Sulfiredoxin and an Antibody Fv: Variants at the Interface

Target, sulfiredoxin from Panarthropoda (the sequence may be one domain of it): MLKTSRLIYLSRRMTSIHAGNITEVHEMPFSEIIRPFKPELDEKKVKSLMKTLSDPETADQVPPIDVLWITGREGGNYYYSFGGCHRYTAHQRLKSEFVKVKLVKSTVQDLRCYLGSSTPDLK
Starting antibody Fv, heavy chain (HC) and light chain (LC), each numbered straight through from 1: VH: EVQLVESGGGLVKPGGSLKLSCAASGFTLSDFDMSWVRQSPEKRLEWVATIFNINGWTYYPDSVKGRFTISRDNAKNTLYLQMSSLRSDDTAIYYCTREYSPRNPKGYWGQGTILTVSS VL: DIVVTQSPKFMSTSAGDRVSITCKARQDILKLLNWYQQKPGQSPKLLIYRANNRHTGVPDRFTGSGSGTDFTLTISSVQSEDVADYFCQQEFTDYLTFGAGTKLELK

Modelled complex:
């Protein structure tokens, strides 16, 4: 059940297929997002986003969070976020189960631009 | 059954340090947001620290920021609160809490451990 | 930080009475307010989360309501086991704050 639900969530909206990097918009479990850096925040922006996200009539106005989708050397999937700190924090405070994301197919080398020598071995 | 058992409280002089422990059983500690909440002798409740399960980020009120550090040891399934530069107004019962989530809407509090800061 | 103000501080009532406890936030906190019950000699326990959701095992005589800045905990028919301190707590920010508490006693 849970594994099937995760796969369905990650693939339920296919918008385009390109040679090279693939960009898709999905809803995914918030808990699957890996975010290594604690941000500095404008609390007014977070509050505004929380209000917008909490109203079903306005929630879809919040842009998806950019997420690096990396396949490891043994086929594992990893979802890293570095941008969208106010949106991420708003979802954390709301305890959102799912979050709208823009998946950007990426590589471990792309991840090294953010993490440098701290980049883990992704299997 | 979920259990949270705090320990490490005691009598400490002002300026002193103490580390509290919270042994968790019946669940994996790193799957939940965990907090410390204290209750003064006047029965006032004050949140003093949170560690978020997903990202490990920590948050503190200004009253303890820079003096208290929440941490966890996932291998021991244990939460900690390291306290330093203690003051008389830190005297309280310290509770370990497992925060509810909408997916798992059960919140738990331990029985507490008593810290007294006195000359 | 977000101050939440709880009233009354103290309530003396009779078994079977309907009672209400209020919690007011200084700003709009949506529905991100929780209620806790602390019986004599016990640690606090989560009673209501997110304004109006009963925690597991909470009797249906306990009802939470409100949103924005004004929140109410209502006990429709007070029982002797409901003698306790009651606290509200906001979770709109990562910096949680509690109300000062309401002590409920029976006459």

Every structure and every outcome described here was computed; none was measured in the laboratory.

1. We began in CDR-H2 of the heavy chain, with a mutation from I to Y at position 54. Predicted binding was essentially unchanged, so the starting design remained the parent. HC I54 had rested against target F30 and S31, and HC Y54 covered the same two residues. HC Y59 nearby also picked up an H-bond to target Q92, without any visible benefit. A plausible reading is that both side chains offered enough nonpolar surface to cover this spot.

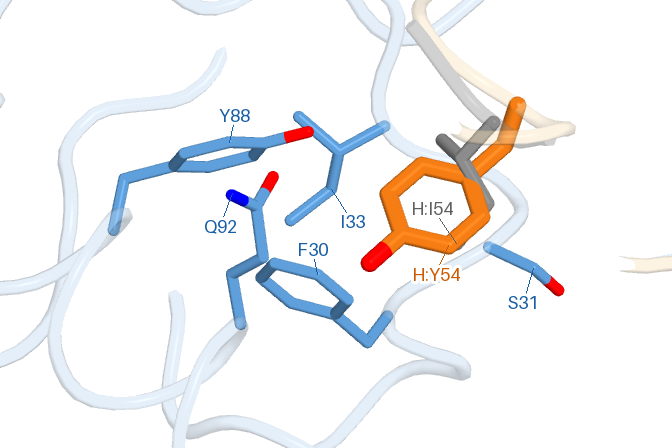
HC I to Y at position 54, with the old side chain in gray, the new one in orange, and target F30, S31, I33, Y88 and Q92 in blue. In every panel, a dashed line is a polar contact in that particular model; some don't hold up in repeat predictions, and the text doesn't count them.

2. The next variant changed Y to H at HC position 59, also in CDR-H2. It was inferior to the parent by the score and was set aside. HC Y59 had lain against target K38, whereas HC H59 kept only marginal contact with that lysine. LC D28 gained some contact with target K51, but this did not make up the difference. The likely reason is size: histidine is smaller than tyrosine and covered less of the lysine.

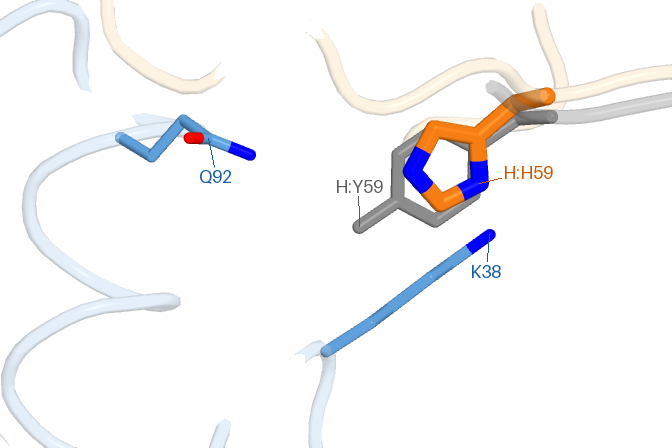
HC Y to H at position 59, shown with target K38 and Q92.

3. Three mutations then arrived together: W to Y at HC position 57, T to W at HC position 58, and L to M at LC position 32. Computed binding went down, and the parent was kept. HC W57 had touched target R35, F37, K38, P39 and Y88. HC Y57 held on to F37, K38 and P39, and its side chain formed H-bonds to the backbone of R35 and F37, but contact with Y88 was gone. HC W58 kept the backbone H-bond to target K38 that T58 had made. LC M32 settled against target L94, and LC R50 gained an H-bond to the backbone of target R93. With several new contacts and a weaker prediction, the contacts did not explain the result, and no single mutation could be blamed.

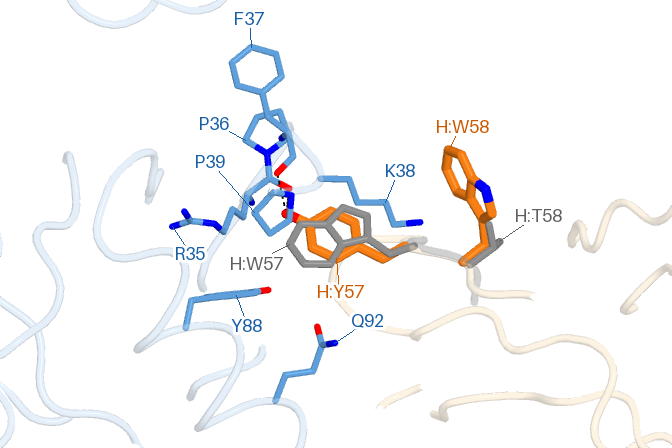
HC W to Y at position 57 and T to W at position 58, shown with target R35, P36, F37, K38, P39, Y88 and Q92.

4. Back at HC position 54, the mutation was I to N. Predicted binding was stronger, and this variant became the new parent. It did so with less contact: HC I54 had touched target F30 and S31, while HC N54 touched only S31. The contact list alone would not have foretold the gain. One possible reason is polarity, since a small polar side chain may sit more comfortably beside a serine than a greasy one.

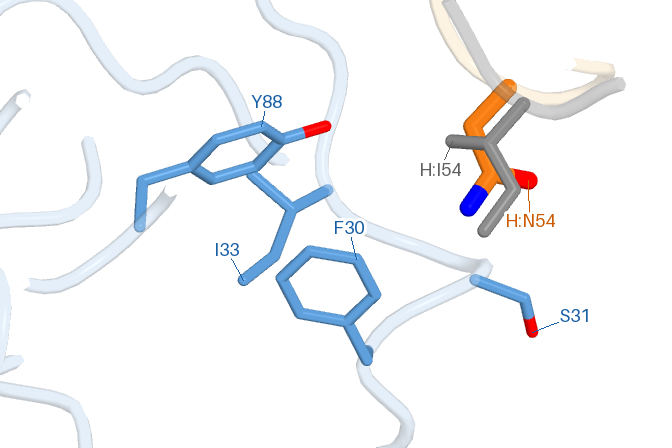
HC I to N at position 54, shown with target F30, S31, I33 and Y88.

5. With N54 now in the parent, F was changed to G at HC position 52, in CDR-H2. The variant was expected to reduce affinity, and the parent held its place. HC F52 had rested against target Q92; G52 had no lasting contact with the target. HC N55 lost its H-bond to the same glutamine, while the side chain of HC W57 gained one to the backbone of target R35. Glycine has no side chain to cover Q92, which probably accounts for at least part of the drop.

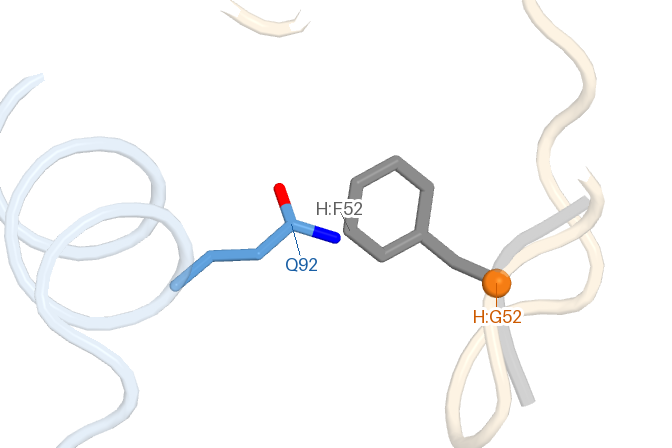
HC F to G at position 52, shown with target Q92.

6. The following mutation was on the light chain, Y to V at position 95 in CDR-L3. The score could not separate the variant from its parent, which was retained. LC Y95 had made no lasting contact with the target, and neither did V95. A change that far from the target would be expected to matter little, unless it disturbed the loop around it.

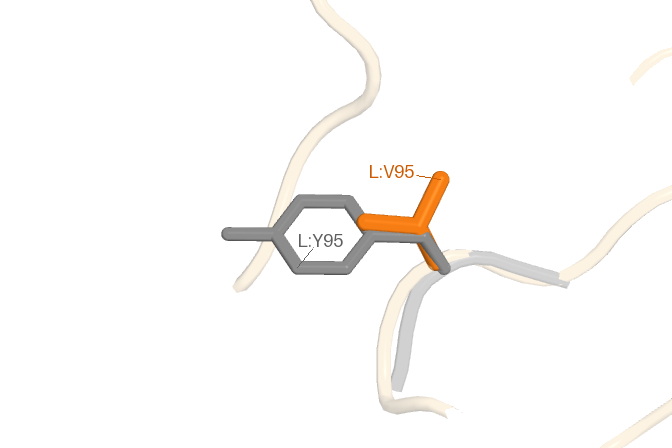
LC Y to V at position 95, with no target residue close enough to be drawn.

7. Another set of three followed: F to G at HC position 52 again, with N to K at LC position 53 and F to I at LC position 92. Predicted binding was far weaker, and the parent stayed. Here the whole binder shifted on the target. LC F92 had rested against target K47 and M50, but I92 ended up beside target T71 and K105. HC G52 only grazed target Q109, and LC position 53 had no lasting contact before or after. HC N55 lost its H-bonds to target Y88 and Q92, and LC D94 lost its contact with target R93. The glycine had already been unfavorable alone, but the much larger fall belonged to the combination and could not be divided between the two light-chain mutations.

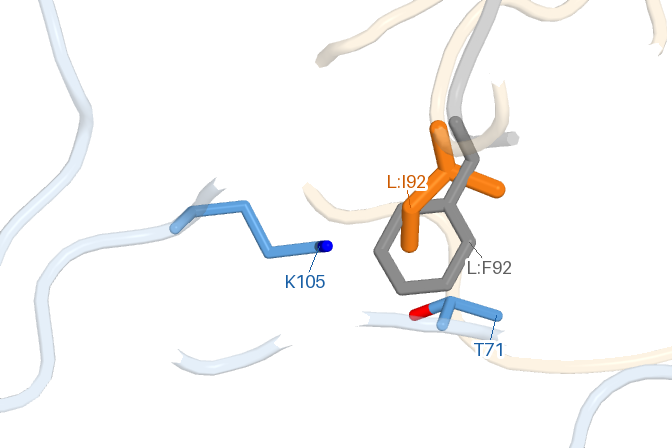
LC F to I at position 92, with the old binder laid onto the new pose and target T71 and K105 drawn.

8. HC position 59 came up again, this time as Y to L. The variant was inferior by the score, and the parent went forward unchanged. As with histidine, contact with target K38 became marginal. HC N54 gained an H-bond to target Y88, which was not enough to compensate. Leucine is nonpolar but smaller than tyrosine and not aromatic, so it probably offered the lysine too little cover.

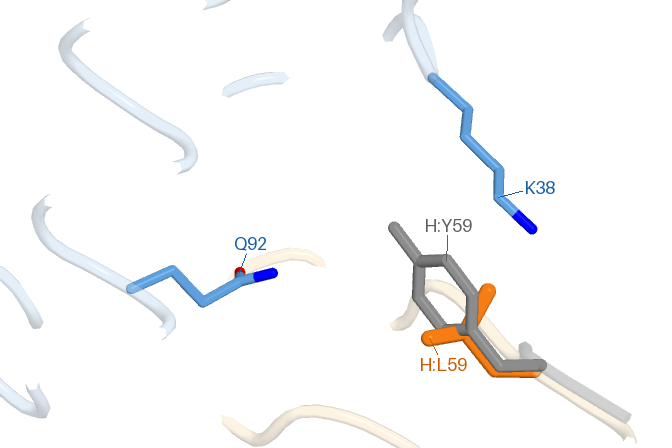
HC Y to L at position 59, shown with target K38 and Q92.

9. The same position was then changed from Y to Q. Computed binding again went down, and Y59 was kept. HC Q59, too, had only slight contact with target K38, and HC N54 again gained its H-bond to target Y88. Since glutamine is polar and leucine is not, polarity alone did not seem to decide the matter. The loss of tyrosine's broad ring remained the simplest explanation.

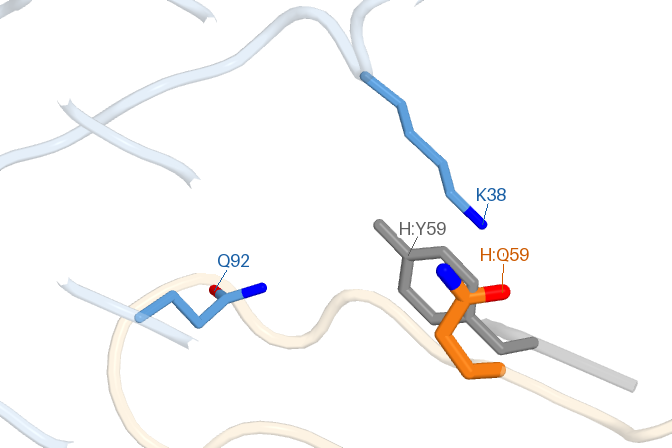
HC Y to Q at position 59, shown with target K38 and Q92.

10. We moved to CDR-H3, where P was changed to M at HC position 102. The mutation was expected to enhance affinity, and the variant became the parent. HC P102 had rested against target K95 alone; M102 touched both K95 and E97. The neighboring HC R103 also gained a backbone H-bond to target E97. Methionine's longer, more flexible side chain probably helped it cover more of this edge.

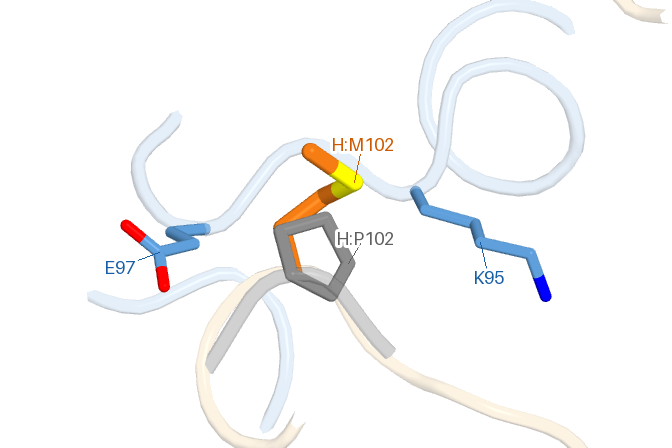
HC P to M at position 102, shown with target K95 and E97.

11. Next door, R was changed to K at HC position 103. Predicted binding was level with the parent, which was retained. The backbone H-bond to target E97 survived, and the lysine side chain now lay against that glutamate as well. Both side chains are positively charged, so a similar result beside an acidic residue was unsurprising.

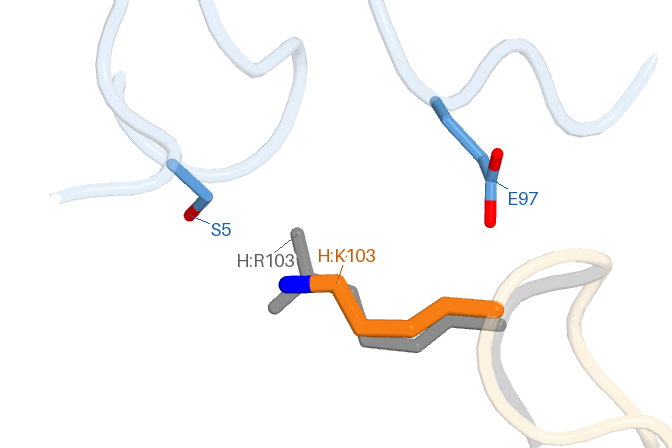
HC R to K at position 103, shown with target S5 and E97.

12. W was then changed to F at HC position 57, on its own. The computed result was a tie, and W57 stayed in the parent. HC F57 kept the contacts with target R35, F37, K38 and P39 and gave up only Y88. Elsewhere, the side chain of HC N54 gained an H-bond to the backbone of target F30, and LC D94 gained one to target Q92. Phenylalanine is smaller but still aromatic and nonpolar, which was apparently enough here.

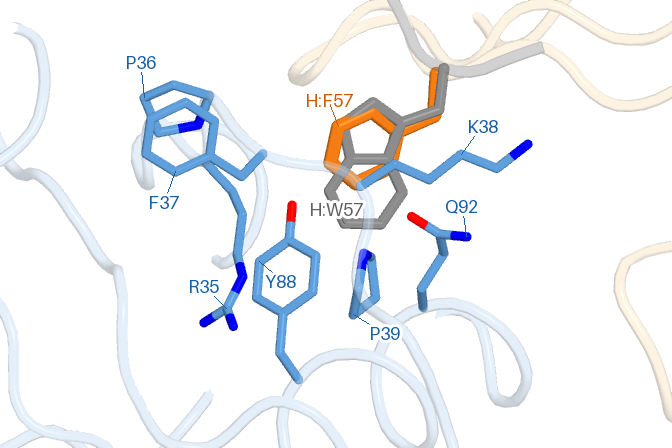
HC W to F at position 57, shown with target R35, P36, F37, K38, P39, Y88 and Q92.

13. That mutation returned in company: F to I at HC position 52, N to G at HC position 53, and W to F at HC position 57. Predicted binding was stronger, and all three passed into the new parent. HC I52 still covered target Q92, position 53 made no lasting contact either way, and F57 kept its four neighbors without Y88. HC D33 gained a salt bridge with target K95, while HC Y59 and LC D94 each gained an H-bond to target Q92. Because W57F alone had only matched its parent, the gain seemed to need F52I, N53G or both, but nothing separated those two.

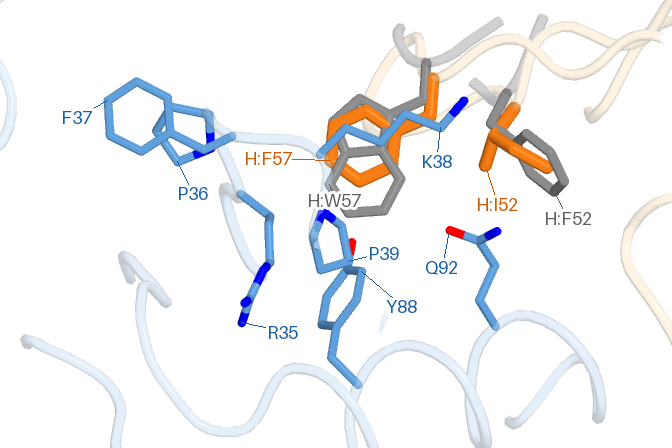
HC F to I at position 52 and W to F at position 57, shown with target R35, P36, F37, K38, P39, Y88 and Q92.

14. From that parent, I was changed to Q at HC position 52. The score showed no real difference, and I52 was kept. HC Q52 still lay against target Q92. Around it, contacts were traded: the salt bridge to target K95 passed from HC D33 to HC E99, HC N54 gained an H-bond to Q92 but left S31, and HC N55 lost its H-bond to Q92. These gains and losses may roughly have cancelled out.

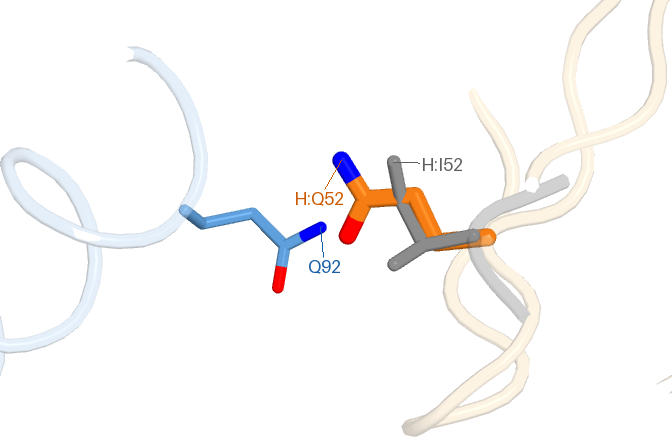
HC I to Q at position 52, shown with target Q92.

The best design overall was therefore the parent from the thirteenth paragraph, carrying HC F52I, N53G, I54N, W57F and P102M with an unchanged light chain. Its predicted binding was far stronger than that of the starting Fv.

Best design, HC and LC: VH: EVQLVESGGGLVKPGGSLKLSCAASGFTLSDFDMSWVRQSPEKRLEWVATIIGNNGFTYYPDSVKGRFTISRDNAKNTLYLQMSSLRSDDTAIYYCTREYSMRNPKGYWGQGTILTVSS VL: DIVVTQSPKFMSTSAGDRVSITCKARQDILKLLNWYQQKPGQSPKLLIYRANNRHTGVPDRFTGSGSGTDFTLTISSVQSEDVADYFCQQEFTDYLTFGAGTKLELK

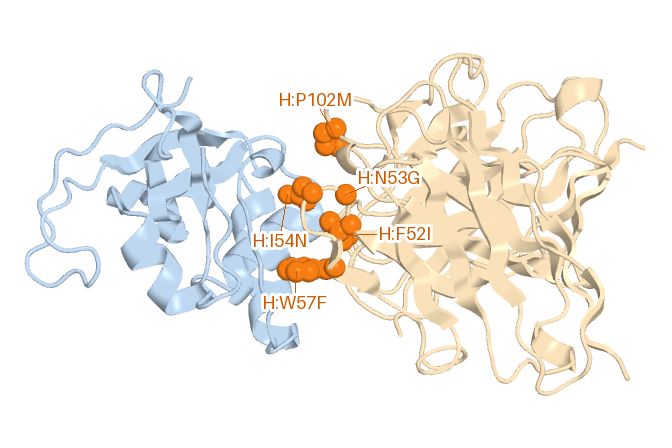
The whole final complex, with the target in pale blue, the binder in pale orange, and the side chains that differ from the start as orange spheres.

What did this target want from a binder? On the heavy chain, the predictions favored tyrosine at position 59, against target K38; histidine, leucine and glutamine all fell short. Position 52 needed a side chain to cover target Q92: isoleucine and glutamine scored alike, and glycine was the thing to avoid. At position 57, a large nonpolar aromatic sufficed beside F37, K38 and P39; tyrosine there remained in doubt, having been tested only in company. Position 54 favored small, polar asparagine near S31, and position 102 favored methionine over proline, reaching K95 and E97. At position 103, either basic residue served.

The light chain was less well tested. In the final model, D28 and D94 paired with target K51 and R93, so acidic side chains looked well suited to this basic surface, and F92 covered K47 and M50. Replacing F92 was risky on the evidence, but that evidence came from a combined variant. Contact counting was also an imperfect guide: asparagine at HC position 54 touched less of the target and was still predicted to bind better.